# Tuning a minibinder against a Bradyrhizobium nucleoside diphosphate kinase regulator

The target was a nucleoside diphosphate kinase regulator from Bradyrhizobium, possibly just one domain of it. Its binding site combined loops, short helical stretches and strands.

Target sequence: MHRDRTAEKRPPIAIDANHFAKLSALSLLTRGPIMEVCEYLREELDRAHVLPAETLRPDIVSLGSQVEFREEQTGTVQEIILVYPLDADITRRRVSVLTPVGAALLGLSVNQTISFHTRTGEKRELTVLKVRRAV

Starting binder, 93 residues: GEKEEIKEFFEKLEEFIDNFSSFDPELKDALKKMIREEAKNFKDKLETYKRIKEEALEILKELGKEDLKEDVFIIIHEAALAALNPDFYFFSQ

Folding the sequences together gives this model.
């Protein structure tokens, strides 16, 4: 996962305080295939605004959120549920926050776009269209 | 095709197991043995993914290592994304 956060700076993400400690612990995992995702997540968490759940706007992507987003290069719309790794299930579109797409979506709000470059240099852009928060 | 994706999934998963420093040799050997048995019972890629998760959980329970469930699920999910849907963008093809 190539990070492209410096090309289009955006404000720090807002993170549900109930999730911050576990997300921080996950971001410190520097082993095997997830190291780049964890480094990205750590950088975002280091600059995040940590807010009580009741003050977090409902259109901000958090753990448990059902997220509809568009990949701008193809125009294709996808819907996923953002989850912790234990709840990941590719057959039910349950996407771990410890994946490139999951980490990129965390903390975005409706109409925000995140971009990054793939390993082959291709720019990928995701725009959040709709968020439904979990209970 | 799908057979090659499943083969790559097994190969990636064994590679990730070997490189995961928090797993002791007993766990590594048990997981790899289970993967090789699943390779003999080839099915579609999503069913294989489900069975690997279920079997891995049973191995952790049998060895008294249930505290490693999250780590095991992380590497299974990463192997699946690397081999079964590398762009992650579509699982419903």
């Amino acid at each position: 996962m190539h990070r492209d956060r410096t090309a289009e700076k955006r404000p720090p993400i807002a993170i549900d305080a109930n999730h911050f400690a576990k997300l921080s612990a996950l971001s410190l995992l520097t082993r095997g295939p997830i190291m780049e995702v964890c480094e990205y997540l750590r950088e975002e968490l280091d600059r995040a605004h940590v807010l009580p759940a009741e003050t977090l706007r409902p259109d901000i992507v958090s753990l448990g959120s059902q997220v509809e987003f568009r990949e701008e290069q193809t125009g294709t719309v996808q819907e996923i549920i953002l989850v912790y790794p234990l709840d990941a299930d590719i057959t039910r579109r349950r996407v771990s926050v410890l994946t490139p797409v999951g980490a990129a979506l965390l903390g975005l709000s409706v109409n925000q776009t995140i971009s990054f470059h793939t390993r082959t240099g291709e720019k990928r852009e995701l725009t959040v269209l709709k968020v439904r928060r979990a209970v | 095709g799908e057979k090659e994706e499943i083969k790559e999934f097994f190969e990636k998963l064994e590679e990730f197991i070997d490189n995961f420093s928090s797993f002791d040799p007993e766990l590594k050997d048990a997981l790899k043995k289970m993967i090789r048995e699943e390779a003999k019972n080839f099915k579609d890629k999503l069913e294989t993914y489900k069975r690997i998760k279920e079997e891995a959980l049973e191995i952790l329970k049998e060895l008294g290592k249930e505290d490693l469930k999250e780590d095991v699920f992380i590497i299974i999910h990463e192997a699946a994304l690397a081999a079964l849907n590398p762009d992650f963008y579509f699982f419903s093809q």

All structures and binding changes were computed, and nothing was measured at the bench. Each round changed several binder residues together, so no single replacement was tested alone.

## Round 1: p.Phe73Leu/p.Ala80Glu

In binder helix 4, Phe73 rested on target Leu86 and Ala80 on target Ile90. The variant was predicted to be affinity-lowering. The model could not place it reliably. A smaller side chain may have covered Leu86 less well, and a carboxylate would be an awkward neighbor for isoleucine.

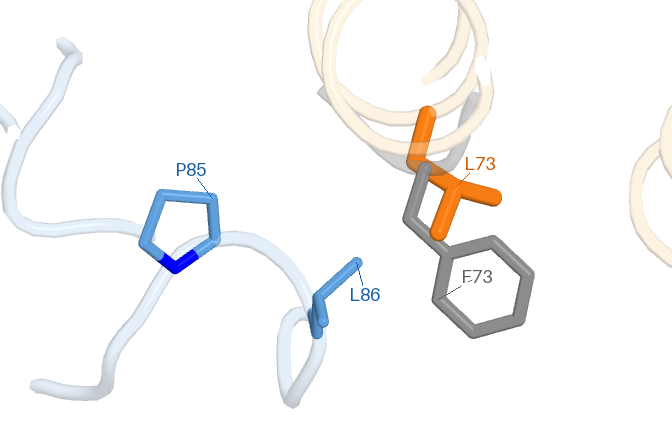
The p.Phe73Leu replacement near target Pro85 and Leu86, with the old side chain gray, the new one orange and target residues blue. Dashes in these pictures mark polar contacts in a single prediction; the description keeps to bonds found in a majority of the models.

## Round 2: p.Glu78Lys/p.Leu81Thr

Also in helix 4, Glu78 touched target Ile34, while Leu81 met target Ile90 and Thr99. The short version: likely much worse binding. No dependable complex emerged. Threonine offers less nonpolar surface and suits helices poorly, though the charge reversal could also have mattered.

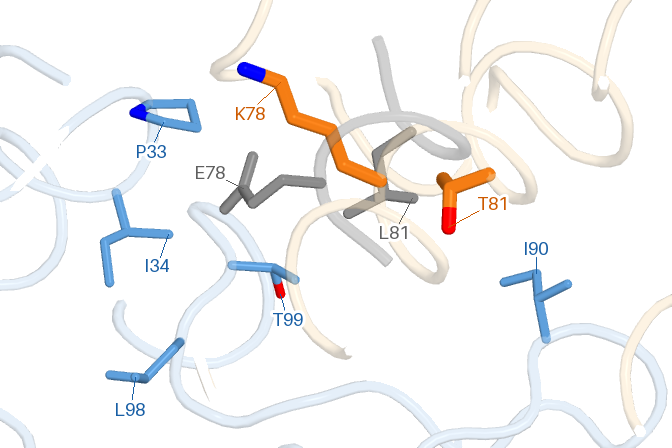
Replacements p.Glu78Lys/p.Leu81Thr with target Ile34, Ile90 and Thr99.

## Round 3: p.Leu46Val/p.Ile74Leu

Leu46, in helix 3, contacted target Ile90 and Thr91. Ile74, in helix 4, sat against target Ile34, Pro85 and Leu98. Relative to the running best, the pair made the predicted interaction weaker and left the placement uncertain. Both replacements preserved hydrophobicity, suggesting that shape mattered too.

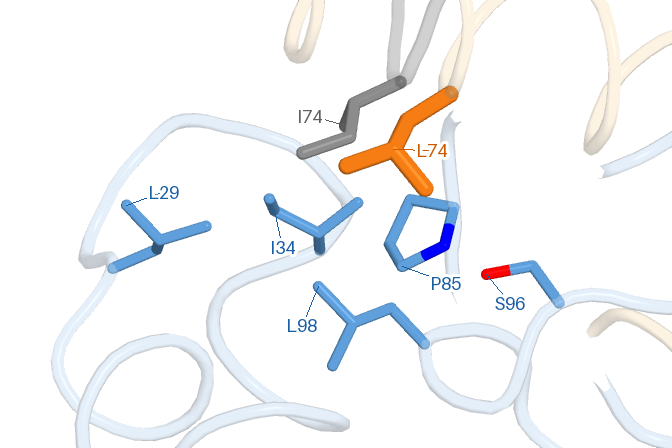
Replacement p.Ile74Leu among target Ile34, Pro85 and Leu98.

## Round 4: p.Tyr49Phe/p.His77Phe

Tyr49, in helix 3, lay against target Asp89 and Ile90, and His77, in helix 4, against target Ala88 and Ser96. The pair rendered the binder far less potent at binding in the prediction, with no trustworthy arrangement. Both replacements removed side-chain hydrogen-bonding groups, which this partly polar surface may have needed.

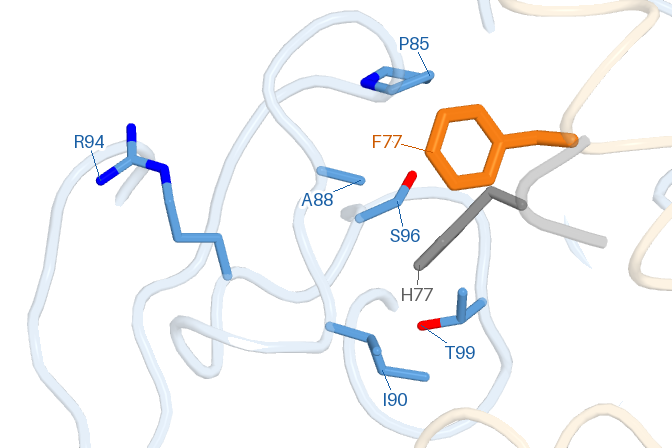
Replacement p.His77Phe near target Ala88, Ile90 and Ser96.

## Round 5: p.Phe20Gln/p.Glu70Val

Loop residue Phe20 leaned on target Arg31, and Glu70, in helix 4, on target Leu86. Model output: impaired binding. Val70 reached target Pro85 as well as Leu86, but Gln20 only grazed target Arg31, Gly32 and Pro33. Binder Phe16, Lys50 and Glu78 also lost their contacts with target Pro33, Thr91 and Ile34, respectively. Removing the ring may have loosened this edge.

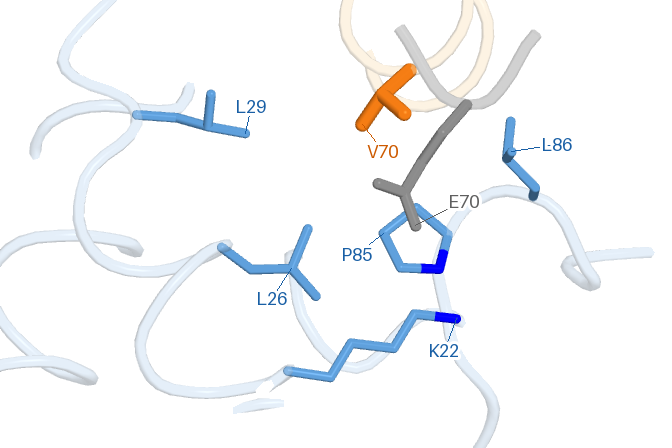
Replacement p.Glu70Val beside target Pro85 and Leu86.

## Round 6: p.Lys53Gly/p.Phe73Glu

Lys53, in helix 3, hydrogen-bonded to the backbone of target Ala88, and Phe73 covered target Leu86. Status: predicted affinity greatly diminished versus the running best. The binder found no convincing position. Glycine cannot supply that side-chain bond and destabilizes helices, while glutamate probably made a poor cover for leucine.

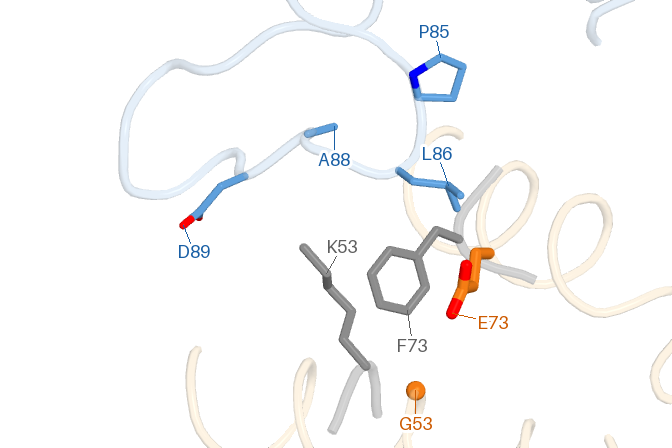
Replacements p.Lys53Gly/p.Phe73Glu near target Leu86 and Ala88.

## Round 7: p.Leu81Met/p.Gln93Asn

Leu81 touched target Ile90 and Thr99, whereas the terminal Gln93 had no persistent partner. The variant was predicted to be affinity-enhancing and became the running best. Met81 now met target Val95, which binder Phe88 stopped touching, and Asn93 remained unengaged. Flexible methionine may have fitted better, although its contribution was not isolated.

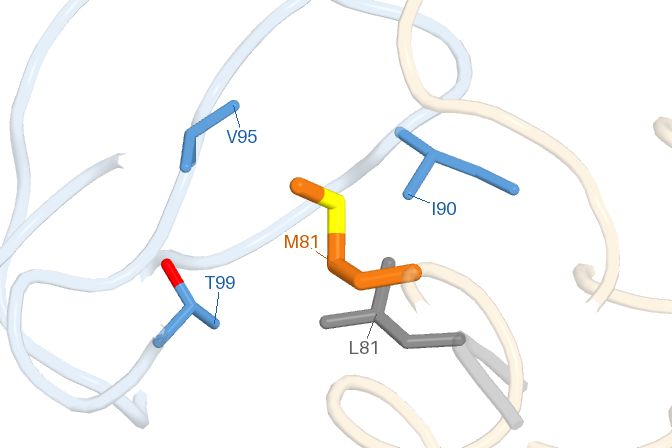
Replacement p.Leu81Met with target Ile90, Val95 and Thr99.

## Round 8: p.Glu78Asn/p.Phe90Pro

Glu78 by now only brushed target Pro33, Leu98, Thr99 and Pro100. Phe90, in the binder's tail, rested on target Arg93. The short version: likely better binding, so both replacements were carried forward.

The binder shifted position. Asn78 contacted target Ile34 and Thr99 and hydrogen-bonded to the backbone of target Leu98. Pro90 settled on target Pro100, and Met81 gained target Ile90. A short amide suited to the backbone, a stiffer tail, or both could explain the gain.

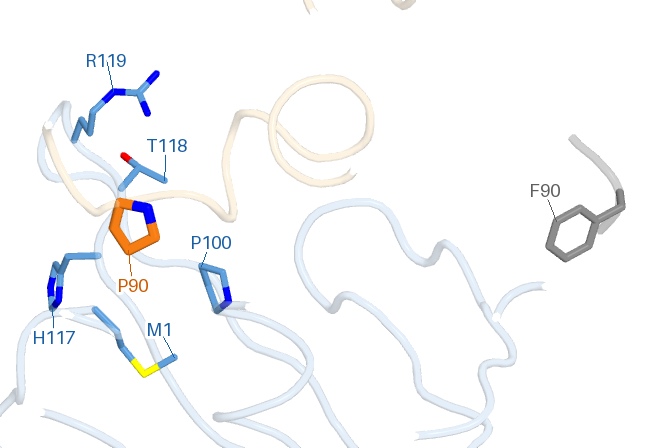
Replacement p.Phe90Pro near target Pro100, with the old binder superimposed on the new pose.

## Round 9: p.Ala80Arg/p.Phe91Tyr

Ala80 faced target Ile90, and tail residue Phe91 touched target Met1, Glu36, Val37 and Pro100. Relative to the running best, the pair made the predicted interaction much weaker. No reliable docking resulted. Arginine may have crowded Ile90, or the added hydroxyl may have fitted poorly.

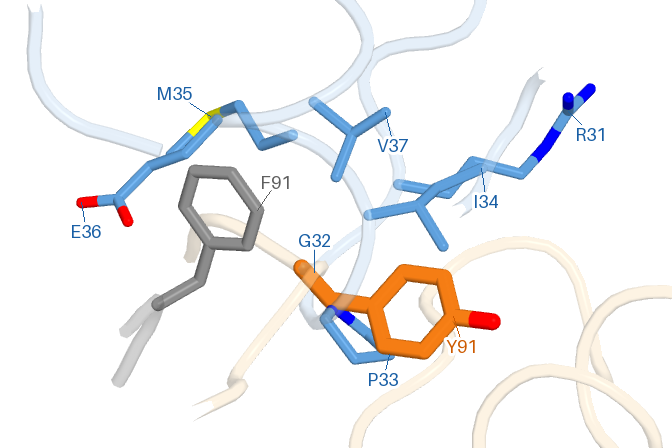
Replacement p.Phe91Tyr near target Glu36 and Val37, with the variant overlaid on the earlier pose.

## Round 10: p.Ala80Arg/p.Asp87Ser

Ala80 sat against target Ile90, and tail residue Asp87 formed a salt bridge with target Arg124. The pair rendered the binder far less potent at binding in the model, again without a dependable placement. Serine could not preserve the ion pair. Still, all three variants with a large, charged residue at binder position 80 had fared poorly, hinting at a small, nonpolar niche.

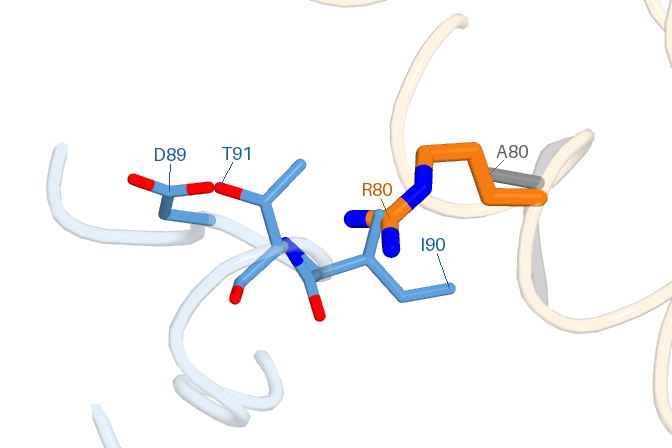
Replacement p.Ala80Arg by target Ile90, with the variant overlaid on the earlier pose.

## Round 11: p.Tyr49Leu/p.Ile74Arg

Tyr49 contacted target Ile90, and Ile74 nestled among target Ile34, Pro85 and Leu98. Model output: severely impaired binding, with the complex poorly defined. Burying arginine among those nonpolar residues would likely be costly, and leucine lacked both the ring and the hydroxyl of tyrosine.

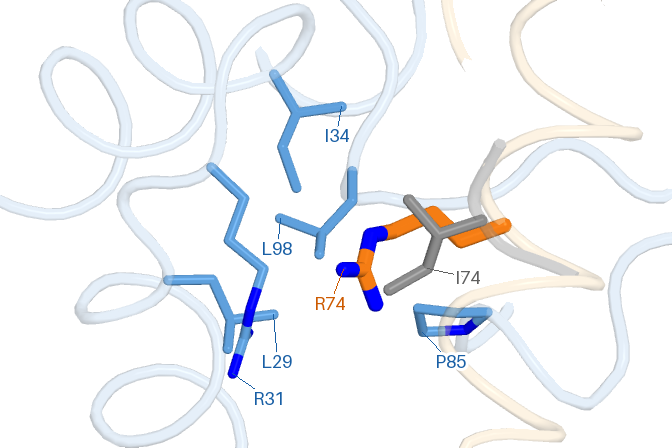
Replacement p.Ile74Arg among target Ile34, Pro85 and Leu98, with the variant overlaid on the earlier pose.

## Round 12: p.Phe88Tyr/p.Tyr89Thr

In the tail, Phe88 met target Val101 and Leu126, and Tyr89 lay on target Pro100. Status: predicted affinity sharply diminished versus the running best. The model settled on no credible pose. The variant may have buried a hydroxyl unfavorably, and it gave up a ring well suited to stacking on proline.

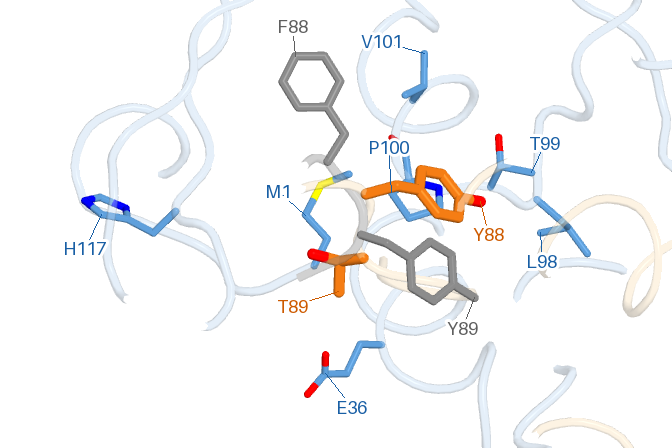
Replacements p.Phe88Tyr/p.Tyr89Thr near target Pro100 and Val101, with the variant overlaid on the earlier pose.

## Round 13: p.Asn78Gly/p.Asp87Gly

Asn78 touched target Ile34 and Thr99 and bonded to the target's Leu98 backbone, while Asp87 paired with target Arg124. The variant was predicted to be strongly affinity-lowering. Gly78 held no lasting contact, and Gly87 only skimmed target Thr118. Losing two polar anchors, along with added flexibility, was the probable cause.

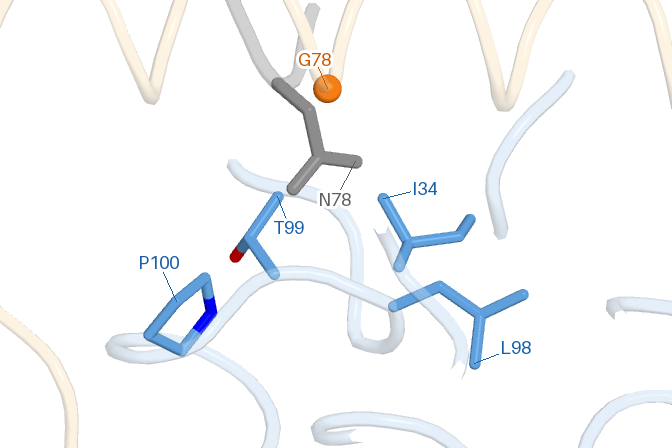
Replacement p.Asn78Gly near target Ile34, Leu98 and Thr99.

## Round 14: p.Met81Leu/p.Tyr89Phe

Met81 contacted target Ile90, Val95 and Val101, and Tyr89 contacted target Pro100. The short version: likely no real change in binding, so the running best stayed.

The pose moved, putting Leu81 on target Thr99 and Phe89 on target Val95. Binder Tyr49 gained a hydrogen bond to the target's Ile90 backbone, while binder Leu84 and Pro90 lost target Ile90 and Pro100, respectively. Gains and losses apparently balanced, so methionine did not seem essential.

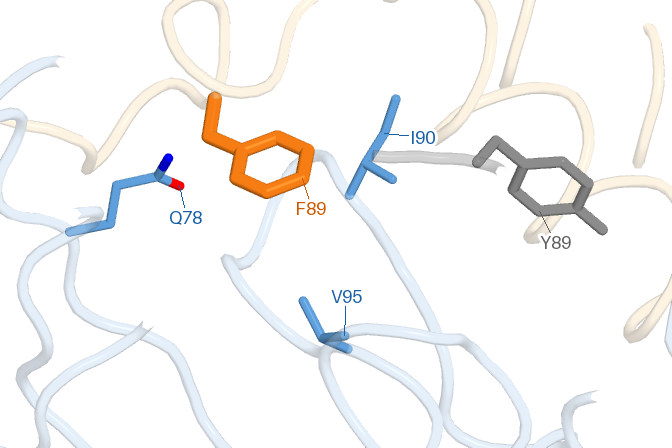
Replacement p.Tyr89Phe near target Val95, with the old binder superimposed on the new pose.

## Round 15: p.Phe16Leu/p.Glu70Asp

Phe16, in helix 1, lay on target Pro33, and Glu70 on target Leu86. Relative to the running best, the pair made the predicted interaction far weaker, and its geometry was unresolved. Leucine could not offer Pro33 an aromatic face, and aspartate kept the charge while offering Leu86 less hydrocarbon. Either might have been responsible.

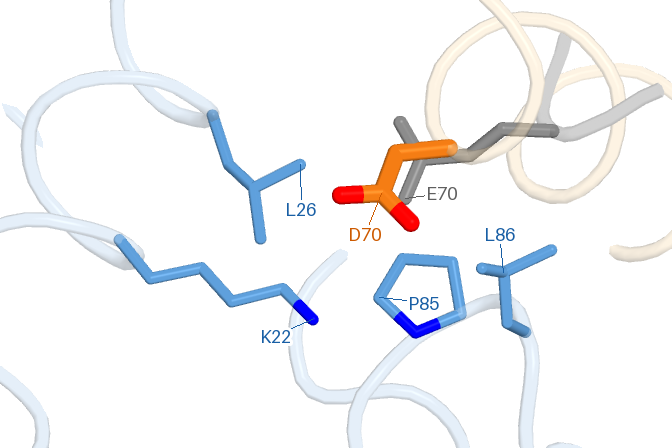
Replacement p.Glu70Asp near target Pro85 and Leu86.

## Round 16: p.Ser21Glu/p.Leu46Asn/p.Glu70Leu

Loop residue Ser21 grazed target Arg31, Leu46 touched target Thr91, and Glu70 touched target Leu86. The trio rendered the binder more potent at binding in the prediction and was kept.

Glu21 just brushed target Gly32, Asn46 retained target Thr91, and binder Phe20 gained Gly32. Leu70 covered both target Pro85 and Leu86, a plausible hydrophobic benefit. Valine had made those contacts in round 5 without an overall gain, but that variant also lacked Phe20.

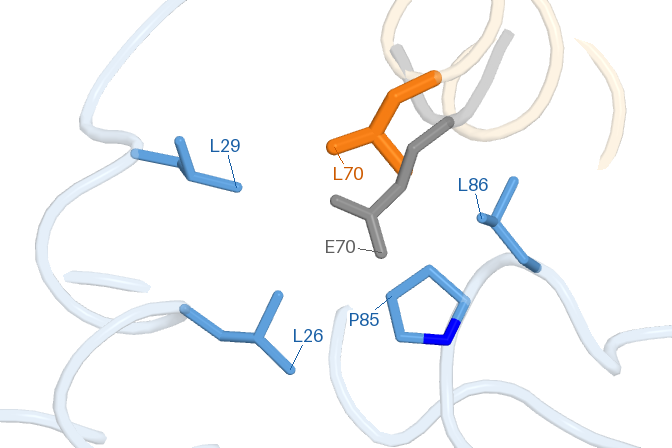
Replacement p.Glu70Leu beside target Pro85 and Leu86.

## The resulting design

The round 16 variant was the overall best, with a confidently modelled interface and far better predicted binding than the start. It carried p.Ser21Glu/p.Leu46Asn/p.Glu70Leu/p.Glu78Asn/p.Leu81Met/p.Phe90Pro/p.Gln93Asn.

Final sequence: GEKEEIKEFFEKLEEFIDNFESFDPELKDALKKMIREEAKNFKDKNETYKRIKEEALEILKELGKEDLKLDVFIIIHNAAMAALNPDFYPFSN

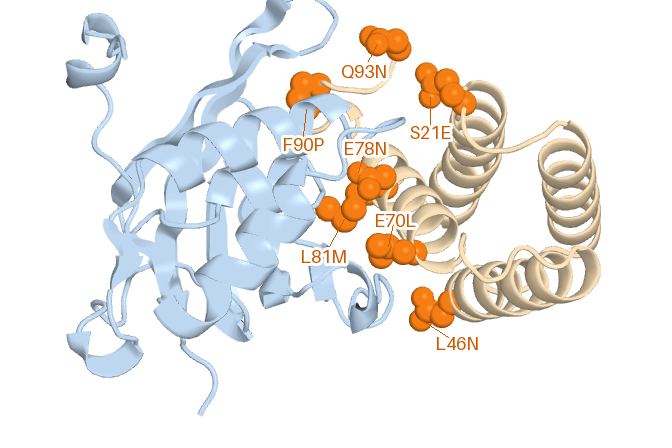
The final complex, with the target pale blue, the binder pale orange and side chains that differ from the start as orange spheres.

## What this target wants from a binder

The predictions favored a largely nonpolar face on binder helix 4. Leu70, Phe73 and Ile74 covered the target's Ile34, Pro85 and Leu86 patch, while small Ala80, Met81 and Leu84 surrounded target Ile90, joined by Tyr49 from helix 3.

They also favored rings on either flank. Binder Phe16 and Phe20 lay on the target loop around Pro33. In the tail, Phe88 sat among target Phe69, Val101, Phe116 and Leu126, while Tyr89, Pro90 and Phe91 gathered around target Pro100.

The favored polar residues had specific partners. Binder Lys53, His77 and Asn78 bonded to the backbones of target Ala88, Ser96 and Leu98, respectively. Binder Asp87 paired with target Arg124, and binder Asp71 with target Arg31. Binder Lys12 remained near the like-charged target Arg119, an untested potential liability.

With the caveat that replacements always came in groups, the predictions argued against charges at binder positions 73, 74 and 80, removing the flanking rings that lay on target prolines, and trimming polar anchors to glycine or serine. Even conservative replacements appeared in variants predicted to bind worse, so side-chain shape deserved as much attention as chemical class.